The target is bacterial 2-amino-4-hydroxy-6-hydroxymethyldihydropteridine pyrophosphokinase.

Target sequence: MEVFEAILALGANLGNPEDTFKKALKFIERDIGEILAVSRYYITAPLNPPDIKEQNDFLNAALSCRTSLPPKKLLTTVLDIEEKLGRKREESVKWGPRVIDIDIISIDNLIINEPGLSVPHPELHHRDFVLVPLKEIKPDFIHPELGLTVDEMLDALNKQGSQLFVKKSLSR

Starting nanobody, numbered sequentially rather than by an antibody scheme: QVQLQESGGGLVQPGGSLRLSCAASGDISSIRAMGWYRQSPGKQRELVATISSRGETSHVYSVKGRFTISRENAKNAWYLQMNSLKPEDTGVYYCHARTETLVDSWGQGTQVTVSS

Computed backbone of the complex, before any changes:
């Protein structure tokens, strides 16, 4: 049986995101596999903030887990967990509120490009709210395609003048 | 500019092995990823394997366990060892380098054909 280390990213800005993350971790451990590490929770600005104060900041985290699910089954299991946590895709709410996002960031050093499944995540190197918690749990991470460390990817964001979203971590 | 020259393609029976070689010249100091792409007839060029300047390797899922990428720093070269070859591995294989600023360089391609 083949076993993978998967890195997942969590994001939420509705309800009680900390409680939502606790529920997500329980489902991940039950349905995906043993959690090896979880980052601190980071408070981050919304990715596409409206020009208003009505959208709450996000809570973001990264985790690593050991799984025997093949990559396609990992994807469908992640989507199922999101649905169990209240993400209602059937309602087709465009730009609607997000109870939870669970993204597959990497699966070992694999490269996958299939409909609905791109590994490593194609936006990984553009998102400080992924890179910051990733560095915490996997400081020796090297992007499987780009060959860059997390620090090199973060430096590239700074040199490009890209918007940075991470504000602080939750203490404790 | 980085110049890349590959060699080692050919015709092989299913289950056979080939070793591709890529030699790099020019301004190689900024290279952060080195690797191989392939293109089958009628398909888009796809990544097969990479090795970072720090030695970390990555493979497309379909070749995991059959292909091994390696590098030889003294020669500014990297290699793709292809074992247990299948007809679906047939295509033109291009060596590839990517800089820290994400600028790509390509070789001219070498044909790999796997057939009985």
């Amino acid at each position: 049986m083949e076993v993978f280390e998967a890195i997942l990213a969590l994001g939420a800005n509705l309800g009680n995101p900390e409680d939502t993350f606790k529920k997500a971790l329980k489902f991940i451990e039950r349905d995906i596999g043993e959690i090896l590490a979880v980052s601190r929770y980071y408070i981050t600005a919304p990715l596409n903030p409206p020009d208003i104060k009505e959208q709450n900041d996000f809570l973001n985290a990264a985790l690593s887990c050991r799984t025997s699910l093949p990559p396609k089954k990992l994807l469908t299991t992640v989507l199922d967990i999101e649905e169990k946590l209240g993400r209602k895709r059937e309602e087709s709410v465009k730009w609607g509120p997000r109870v939870i996002d669970i993204d597959i960031i990497s699966i070992d050093n694999l490269i996958i490009n299939e409909p609905g499944l791109s590994v490593p995540h194609p936006e990984l190197h553009h998102r400080d709210f992924v890179l910051v918690p990733l560095k915490e749990i996997k400081p020796d991470f090297i992007h499987p395609e780009l060959g860059l460390t997390v620090d090199e990817m973060l430096d590239a964001l700074n040199k490009q003048g890209s918007q940075l979203f991470v504000k602080k971590s939750l203490s404790r | 500019q980085v110049q890349l020259q590959e060699s080692g393609g050919g015709l092989v029976q299913p289950g056979g092995s080939l070793r591709l070689s890529c030699a790099a010249s020019g301004d190689i100091s900024s290279i952060r990823a080195m690797g191989w792409y392939r293109q089958s007839p009628g398909k888009q060029r796809e990544l097969v394997a990479t090795i970072s300047s720090r030695g970390e390797t990555s493979h497309v899922y379909s070749v995991k366990g059959r292909f091994t990428i390696s590098r030889e720093n003294a020669k500014n070269a990297w290699y793709l060892q292809m074992n247990s070859l299948k007809p679906e591995d047939t295509g033109v294989y291009y060596c590839h380098a990517r800089t820290e600023t994400l600028v790509d360089s390509w070789g001219q391609g070498t044909q790999v054909t796997v057939s009985s």

Every structure and effect on binding described here is computed, not measured.

Round 1 gives the binder leucine in place of Ser58 (CDR2) and aspartate in place of Leu102 (CDR3). The pair is predicted to be very harmful. Ser58 had hydrogen-bonded to the backbone of target Asn109 and Pro144, and Leu102 had rested against target Leu146. The variant cannot be placed reliably; losing either the hydroxyl or the nonpolar contact could be why.

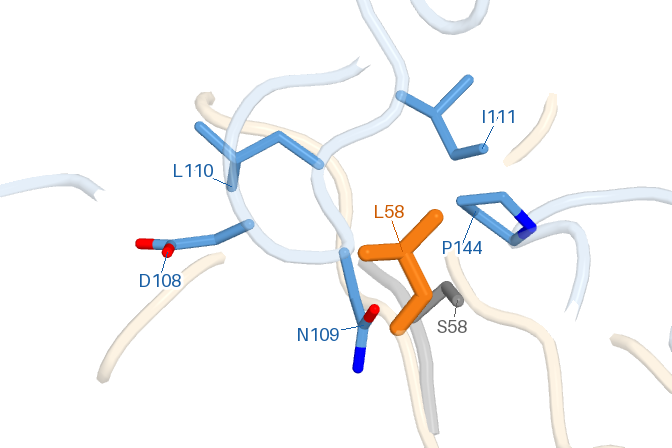
Leucine in place of Ser58, overlaid on the earlier pose near target Asn109 and Pro144, with the old side chain gray, the new orange and target residues blue. These views use one predicted model apiece and draw its polar contacts as dashes; the text counts only contacts that most of the models share.

Round 2 tries isoleucine in place of both Ala33 (CDR1) and Glu56 (CDR2), and the modelled interaction gets weaker. Ile33 meets target Gly147, and Ile56 keeps the contact with target Ile142. However, binder Arg98 loses its salt bridge to target Glu145, Ser58 its bond to target Pro144, and Arg32 its contact with target Leu148, suggesting that the branched side chains unsettle their surroundings.

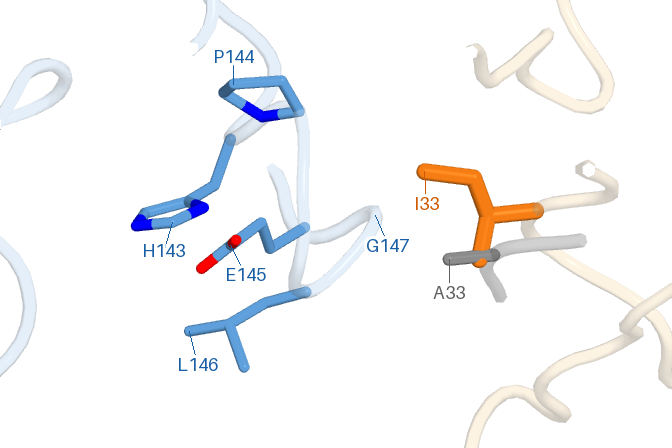
Isoleucine in place of Ala33, beside target His143 to Gly147.

Round 3 puts isoleucine in place of Thr50 and arginine in place of Ser52, both in CDR2. The modelled interaction gets much weaker. Thr50 had bonded to the backbone of target Pro144, with Ser52 against target Gly147. No dependable complex emerges, perhaps because these larger replacements cannot fit so near the target's main chain.

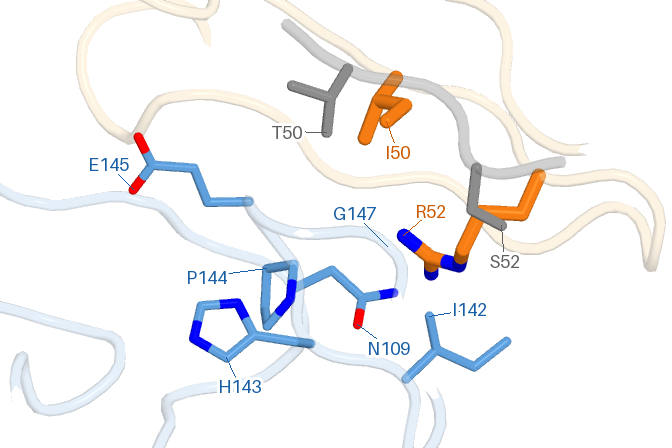
Isoleucine in place of Thr50 and arginine in place of Ser52, near target Pro144 and Gly147.

Round 4 brings proline in place of Thr57 (CDR2) and isoleucine in place of Glu100 (CDR3). This is predicted to be helpful and becomes the baseline. Pro57 preserves the backbone hydrogen bond to target Asn109. Whereas Glu100 only grazed target Leu148, Ile100 lies against target Glu152. Removing a negative charge near that glutamate may help, as may stiffening CDR2.

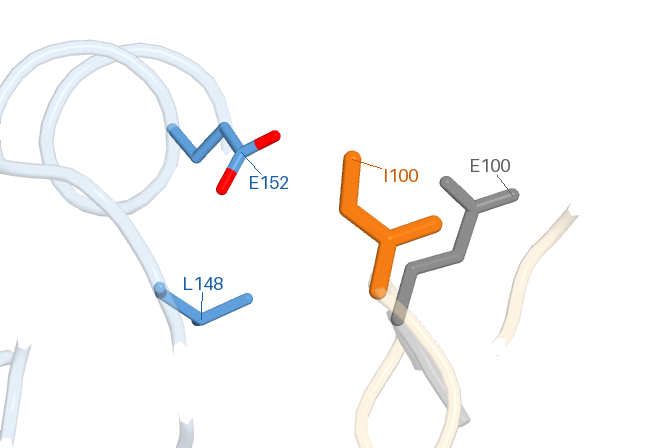
Isoleucine in place of Glu100, with target Leu148 and Glu152.

In round 5, glutamate in place of Arg32 (CDR1) and tyrosine in place of Arg54 (CDR2) are predicted to do great harm. Arg32 had touched target Leu148 and formed a salt bridge with target Glu152, while Arg54 leaned on target Ile142. The variant's position is uncertain, but repulsion between the glutamates is a plausible cause.

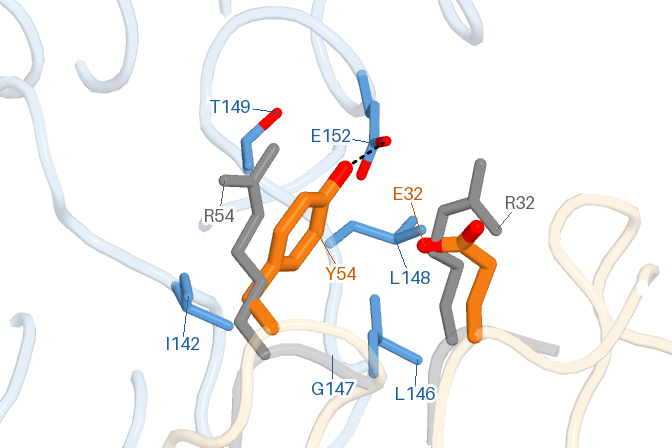
Glutamate in place of Arg32 and tyrosine in place of Arg54, near target Ile142, Leu148 and Glu152.

Round 6 has asparagine in place of Ser52 and phenylalanine in place of Ser53, in CDR2. The modelled interaction gets stronger, and both join the baseline. The serines had little or no contact; both replacements reach target Ile142, and Phe53 also meets target Thr149. Covering the nonpolar isoleucine probably helps. Binder Arg54 adds a hydrogen bond to the backbone of target Asp140, while Arg32 reaches target Gly147 and Leu102 reaches target Leu148.

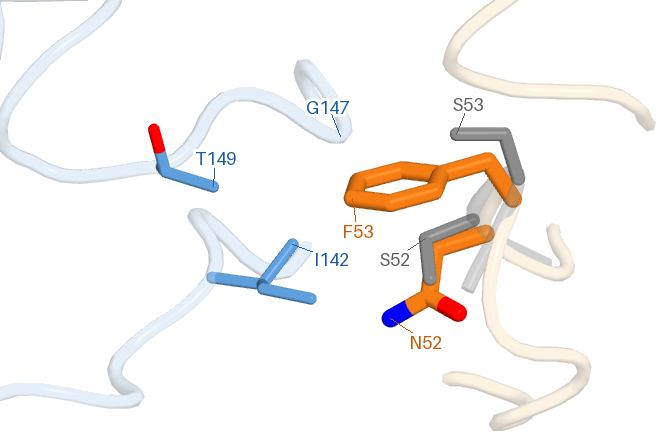
Asparagine in place of Ser52 and phenylalanine in place of Ser53, with target Ile142, Gly147 and Thr149.

Round 7, with lysine in place of Arg54 and tyrosine in place of Glu56, weakens the modelled interaction. Lys54 stays on target Ile142 but lacks the bond to target Asp140. Tyr56 trades a glancing contact with target Ile142 for another with target Asn109, so its ring finds little to cover. Either change could be responsible.

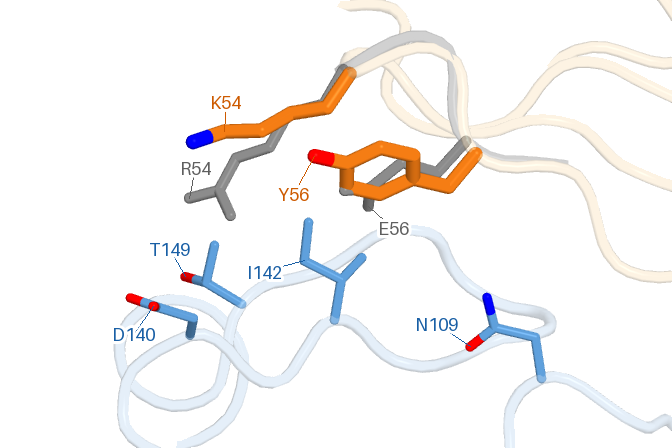
Lysine in place of Arg54 and tyrosine in place of Glu56, near target Asn109, Asp140 and Ile142.

Round 8 tests glycine in place of Arg54 and asparagine in place of Ile100. The modelled interaction becomes far weaker. Gly54 lets go of target Asp140 and Ile142, Asn100 leaves target Glu152 and only skims target Leu148, and binder Phe53 slips off target Thr149. Reduced packing and a floppier CDR2 are possible causes.

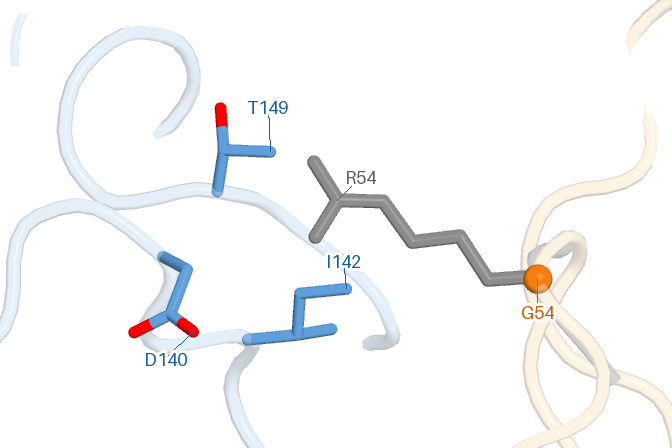
Glycine in place of Arg54, with target Asp140, Ile142 and Thr149.

Round 9 combines arginine in place of Ser30 (CDR1), leucine in place of Ala33 and valine in place of Arg54. Predicted to be helpful, all three enter the baseline. Ala33 had hardly reached the target, whereas Leu33 lies along target Pro144 to Gly147, plausibly filling a gap. Val54 keeps target Ile142 without bonding to target Asp140, and position 30 still makes no lasting contact. Binder Thr50 and Arg98 gain bonds to the backbone of target Pro144 and Glu145 respectively, although binder Arg32 and Phe53 shed some packing.

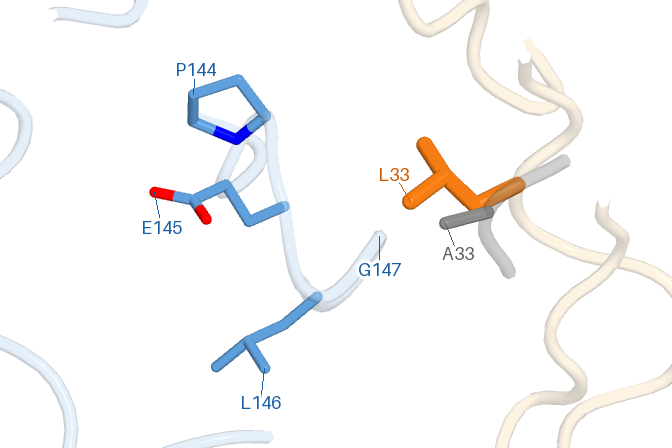
Leucine in place of Ala33, beside target Pro144 to Gly147.

Round 10 puts threonine in place of Glu56 and asparagine in place of Thr101 (CDR3). The pair is predicted to be harmless but no gain, so the baseline stays. Position 56 remains marginal and position 101 out of contact. Binder Pro57 loses its backbone bond to target Asn109 at no evident cost.

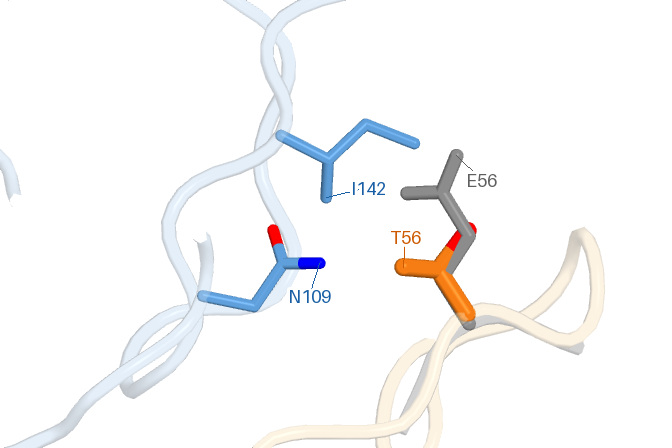
Threonine in place of Glu56, with target Asn109 and Ile142.

Round 11 takes glutamate in place of Met34 (CDR1), threonine in place of Glu56 and aspartate in place of Thr99 (CDR3). The modelled interaction is about the same, and none is kept. Positions 34 and 99 engage the target neither before nor after, which may explain why they tolerate charge. Binder Pro57's bond again disappears.

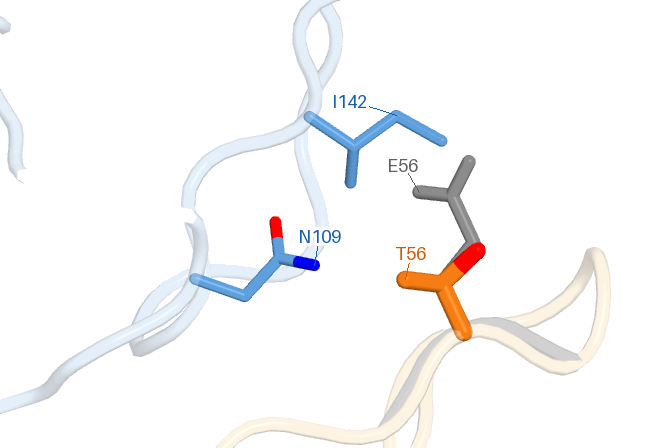
Target Asn109 and Ile142 near threonine in place of binder Glu56.

Round 12 introduces lysine in place of Ser58 and arginine in place of Ile100, and is predicted to be very harmful. Ser58 had nestled against target Asn109 and Ile111, bonding to the former's backbone, while Ile100 by now only brushed the target. No trustworthy pose results. Crowding at position 58 would fit round 1 too, though neither round isolates it.

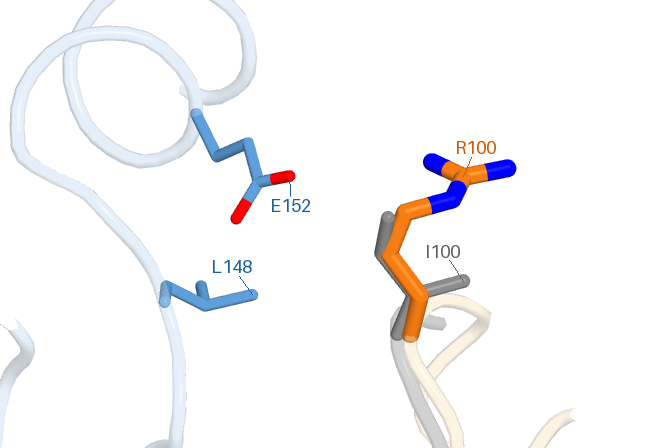
Arginine in place of Ile100, overlaid on the earlier pose near target Leu148 and Glu152.

In round 13, threonine in place of Glu56 and aspartate in place of Thr99 leave the modelled interaction essentially unchanged, and the baseline stands. Thr56 grazes target Asn109, Asp99 finds no partner and binder Pro57's bond is lost, just as in round 11.

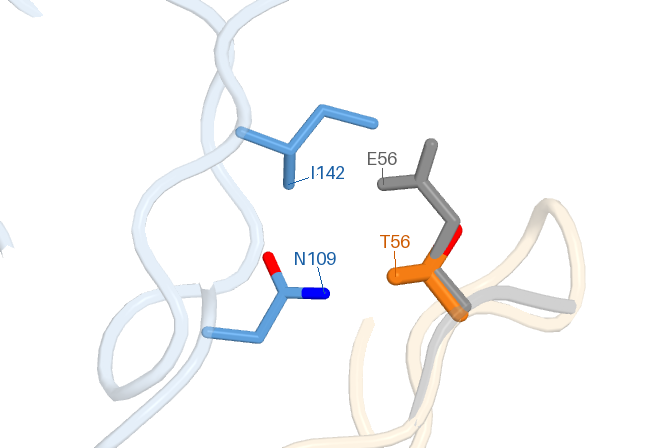
Threonine in place of Glu56, alongside target Asn109 and Ile142.

Round 14 uses phenylalanine in place of Ile31 and glutamate in place of Met34, both in CDR1. They are predicted to be harmless, without earning a place in the baseline. Neither the old nor the new residues hold contact with the target, which probably explains the indifference.

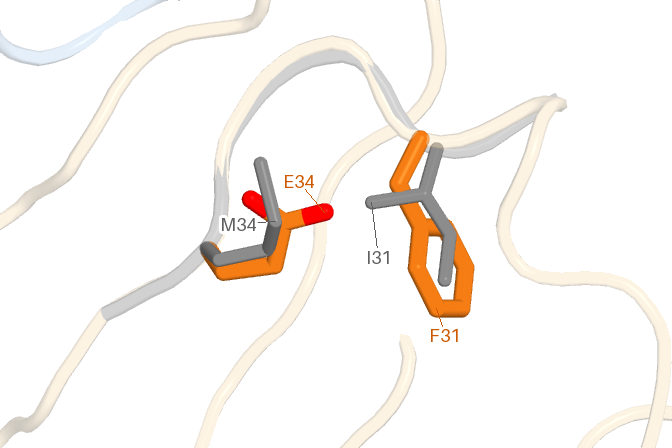
Phenylalanine in place of Ile31 and glutamate in place of Met34, with no target residue near enough to draw.

Round 15 sets histidine in place of Arg32 and isoleucine in place of Leu102. The modelled interaction weakens sharply. His32 bonds to the backbone of target Gly147, but the salt bridge to target Glu152 is gone. Ile102 retains target Leu148, yet both it and binder Arg98 lose target Leu146. Binder Val54 also leaves target Ile142, while Phe53 regains target Thr149. Charge at 32 and shape at 102 may both matter.

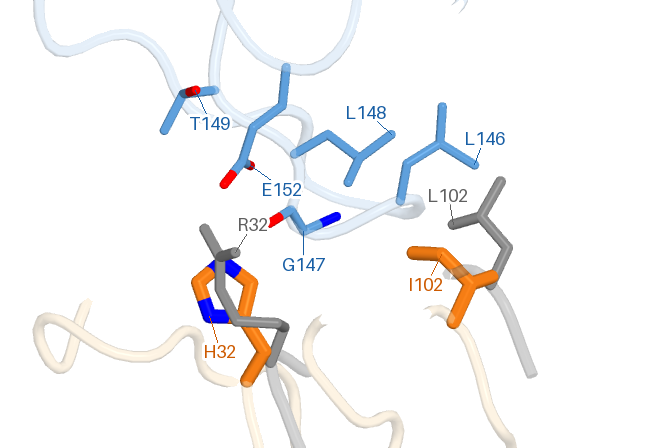
Histidine in place of Arg32 and isoleucine in place of Leu102, near target Leu146, Gly147, Leu148 and Glu152.

Round 16 has asparagine in place of Arg32, tyrosine in place of Leu33 and proline in place of Leu102. The predicted harm is large. The old residues supplied the salt bridge to target Glu152 and much of the packing along target Pro144 to Leu148. With no credible pose for the variant, the blame cannot be apportioned.

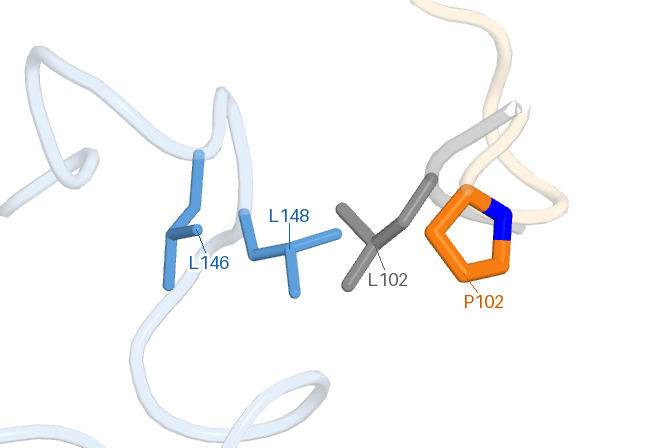
Proline in place of Leu102, overlaid on the earlier pose beside target Leu146 and Leu148.

Round 17 puts serine in place of Arg98 and proline in place of Leu102, both in CDR3, and the modelled interaction gets much weaker. Arg98 had bonded to the backbone of target Glu145 and, with Leu102, covered target Leu146. The binder now sits differently, with Pro102 against target Tyr41 and Ser98 just reaching target Val38, suggesting that the old pair anchored it.

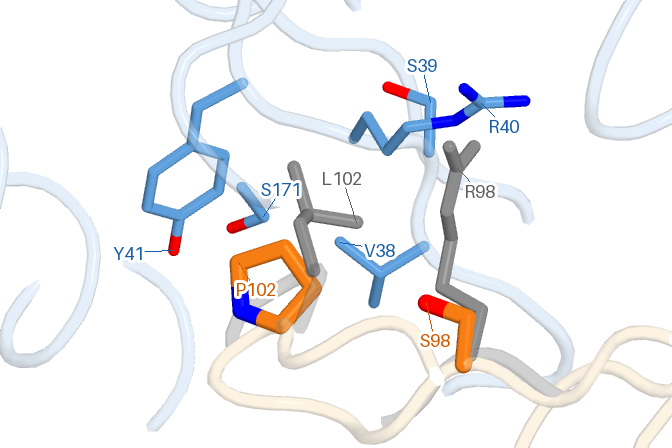
Serine in place of Arg98 and proline in place of Leu102, with the old binder overlaid on the new pose near target Val38 and Tyr41.

The best design is the baseline from round 9, carrying Arg30, Leu33, Asn52, Phe53, Val54, Pro57 and Ile100. Its interface is confidently predicted, and its modelled interaction is far stronger than the starting nanobody's.

Final sequence: QVQLQESGGGLVQPGGSLRLSCAASGDISRIRLMGWYRQSPGKQRELVATINFVGEPSHVYSVKGRFTISRENAKNAWYLQMNSLKPEDTGVYYCHARTITLVDSWGQGTQVTVSS

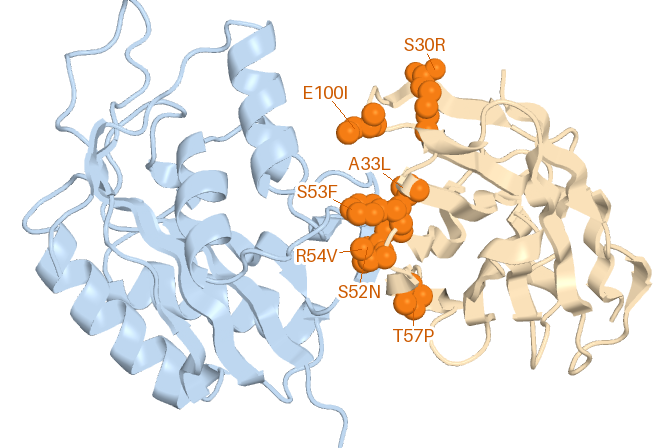
The whole final complex, with the target pale blue, the binder pale orange and side chains that differ from the start as orange spheres.

The predictions favor a binder that covers the target's Ile142 to Leu148 loop with largely nonpolar side chains and hydrogen-bonds to its backbone. Binder Asn52, Phe53 and Val54 gather on target Ile142, Leu33 follows the loop, and Leu102 covers target Leu146 and Leu148. Binder Thr50 and Arg98 supply the hydrogen bonds, while the positive Arg32 pairs with target Glu152.

Along target Asn109 to Ile112, the favored arrangement has a small, polar Ser58 on the binder, with His59 and Tyr61 pairing backbone to backbone with target Ile111. Nearby, binder Lys64 forms a salt bridge to target Glu2. Those last three binder positions remain untested.

Binder positions 31, 34, 99 and 101 tolerate the changes tried, as does 56 with threonine, without predicted gain. The predictions argue against bulk at 58, isoleucine at 50 with arginine at 52, glycine at 54, and replacing Arg32, Arg98 or Leu102. Because every round combines changes, these single-position preferences remain inferences.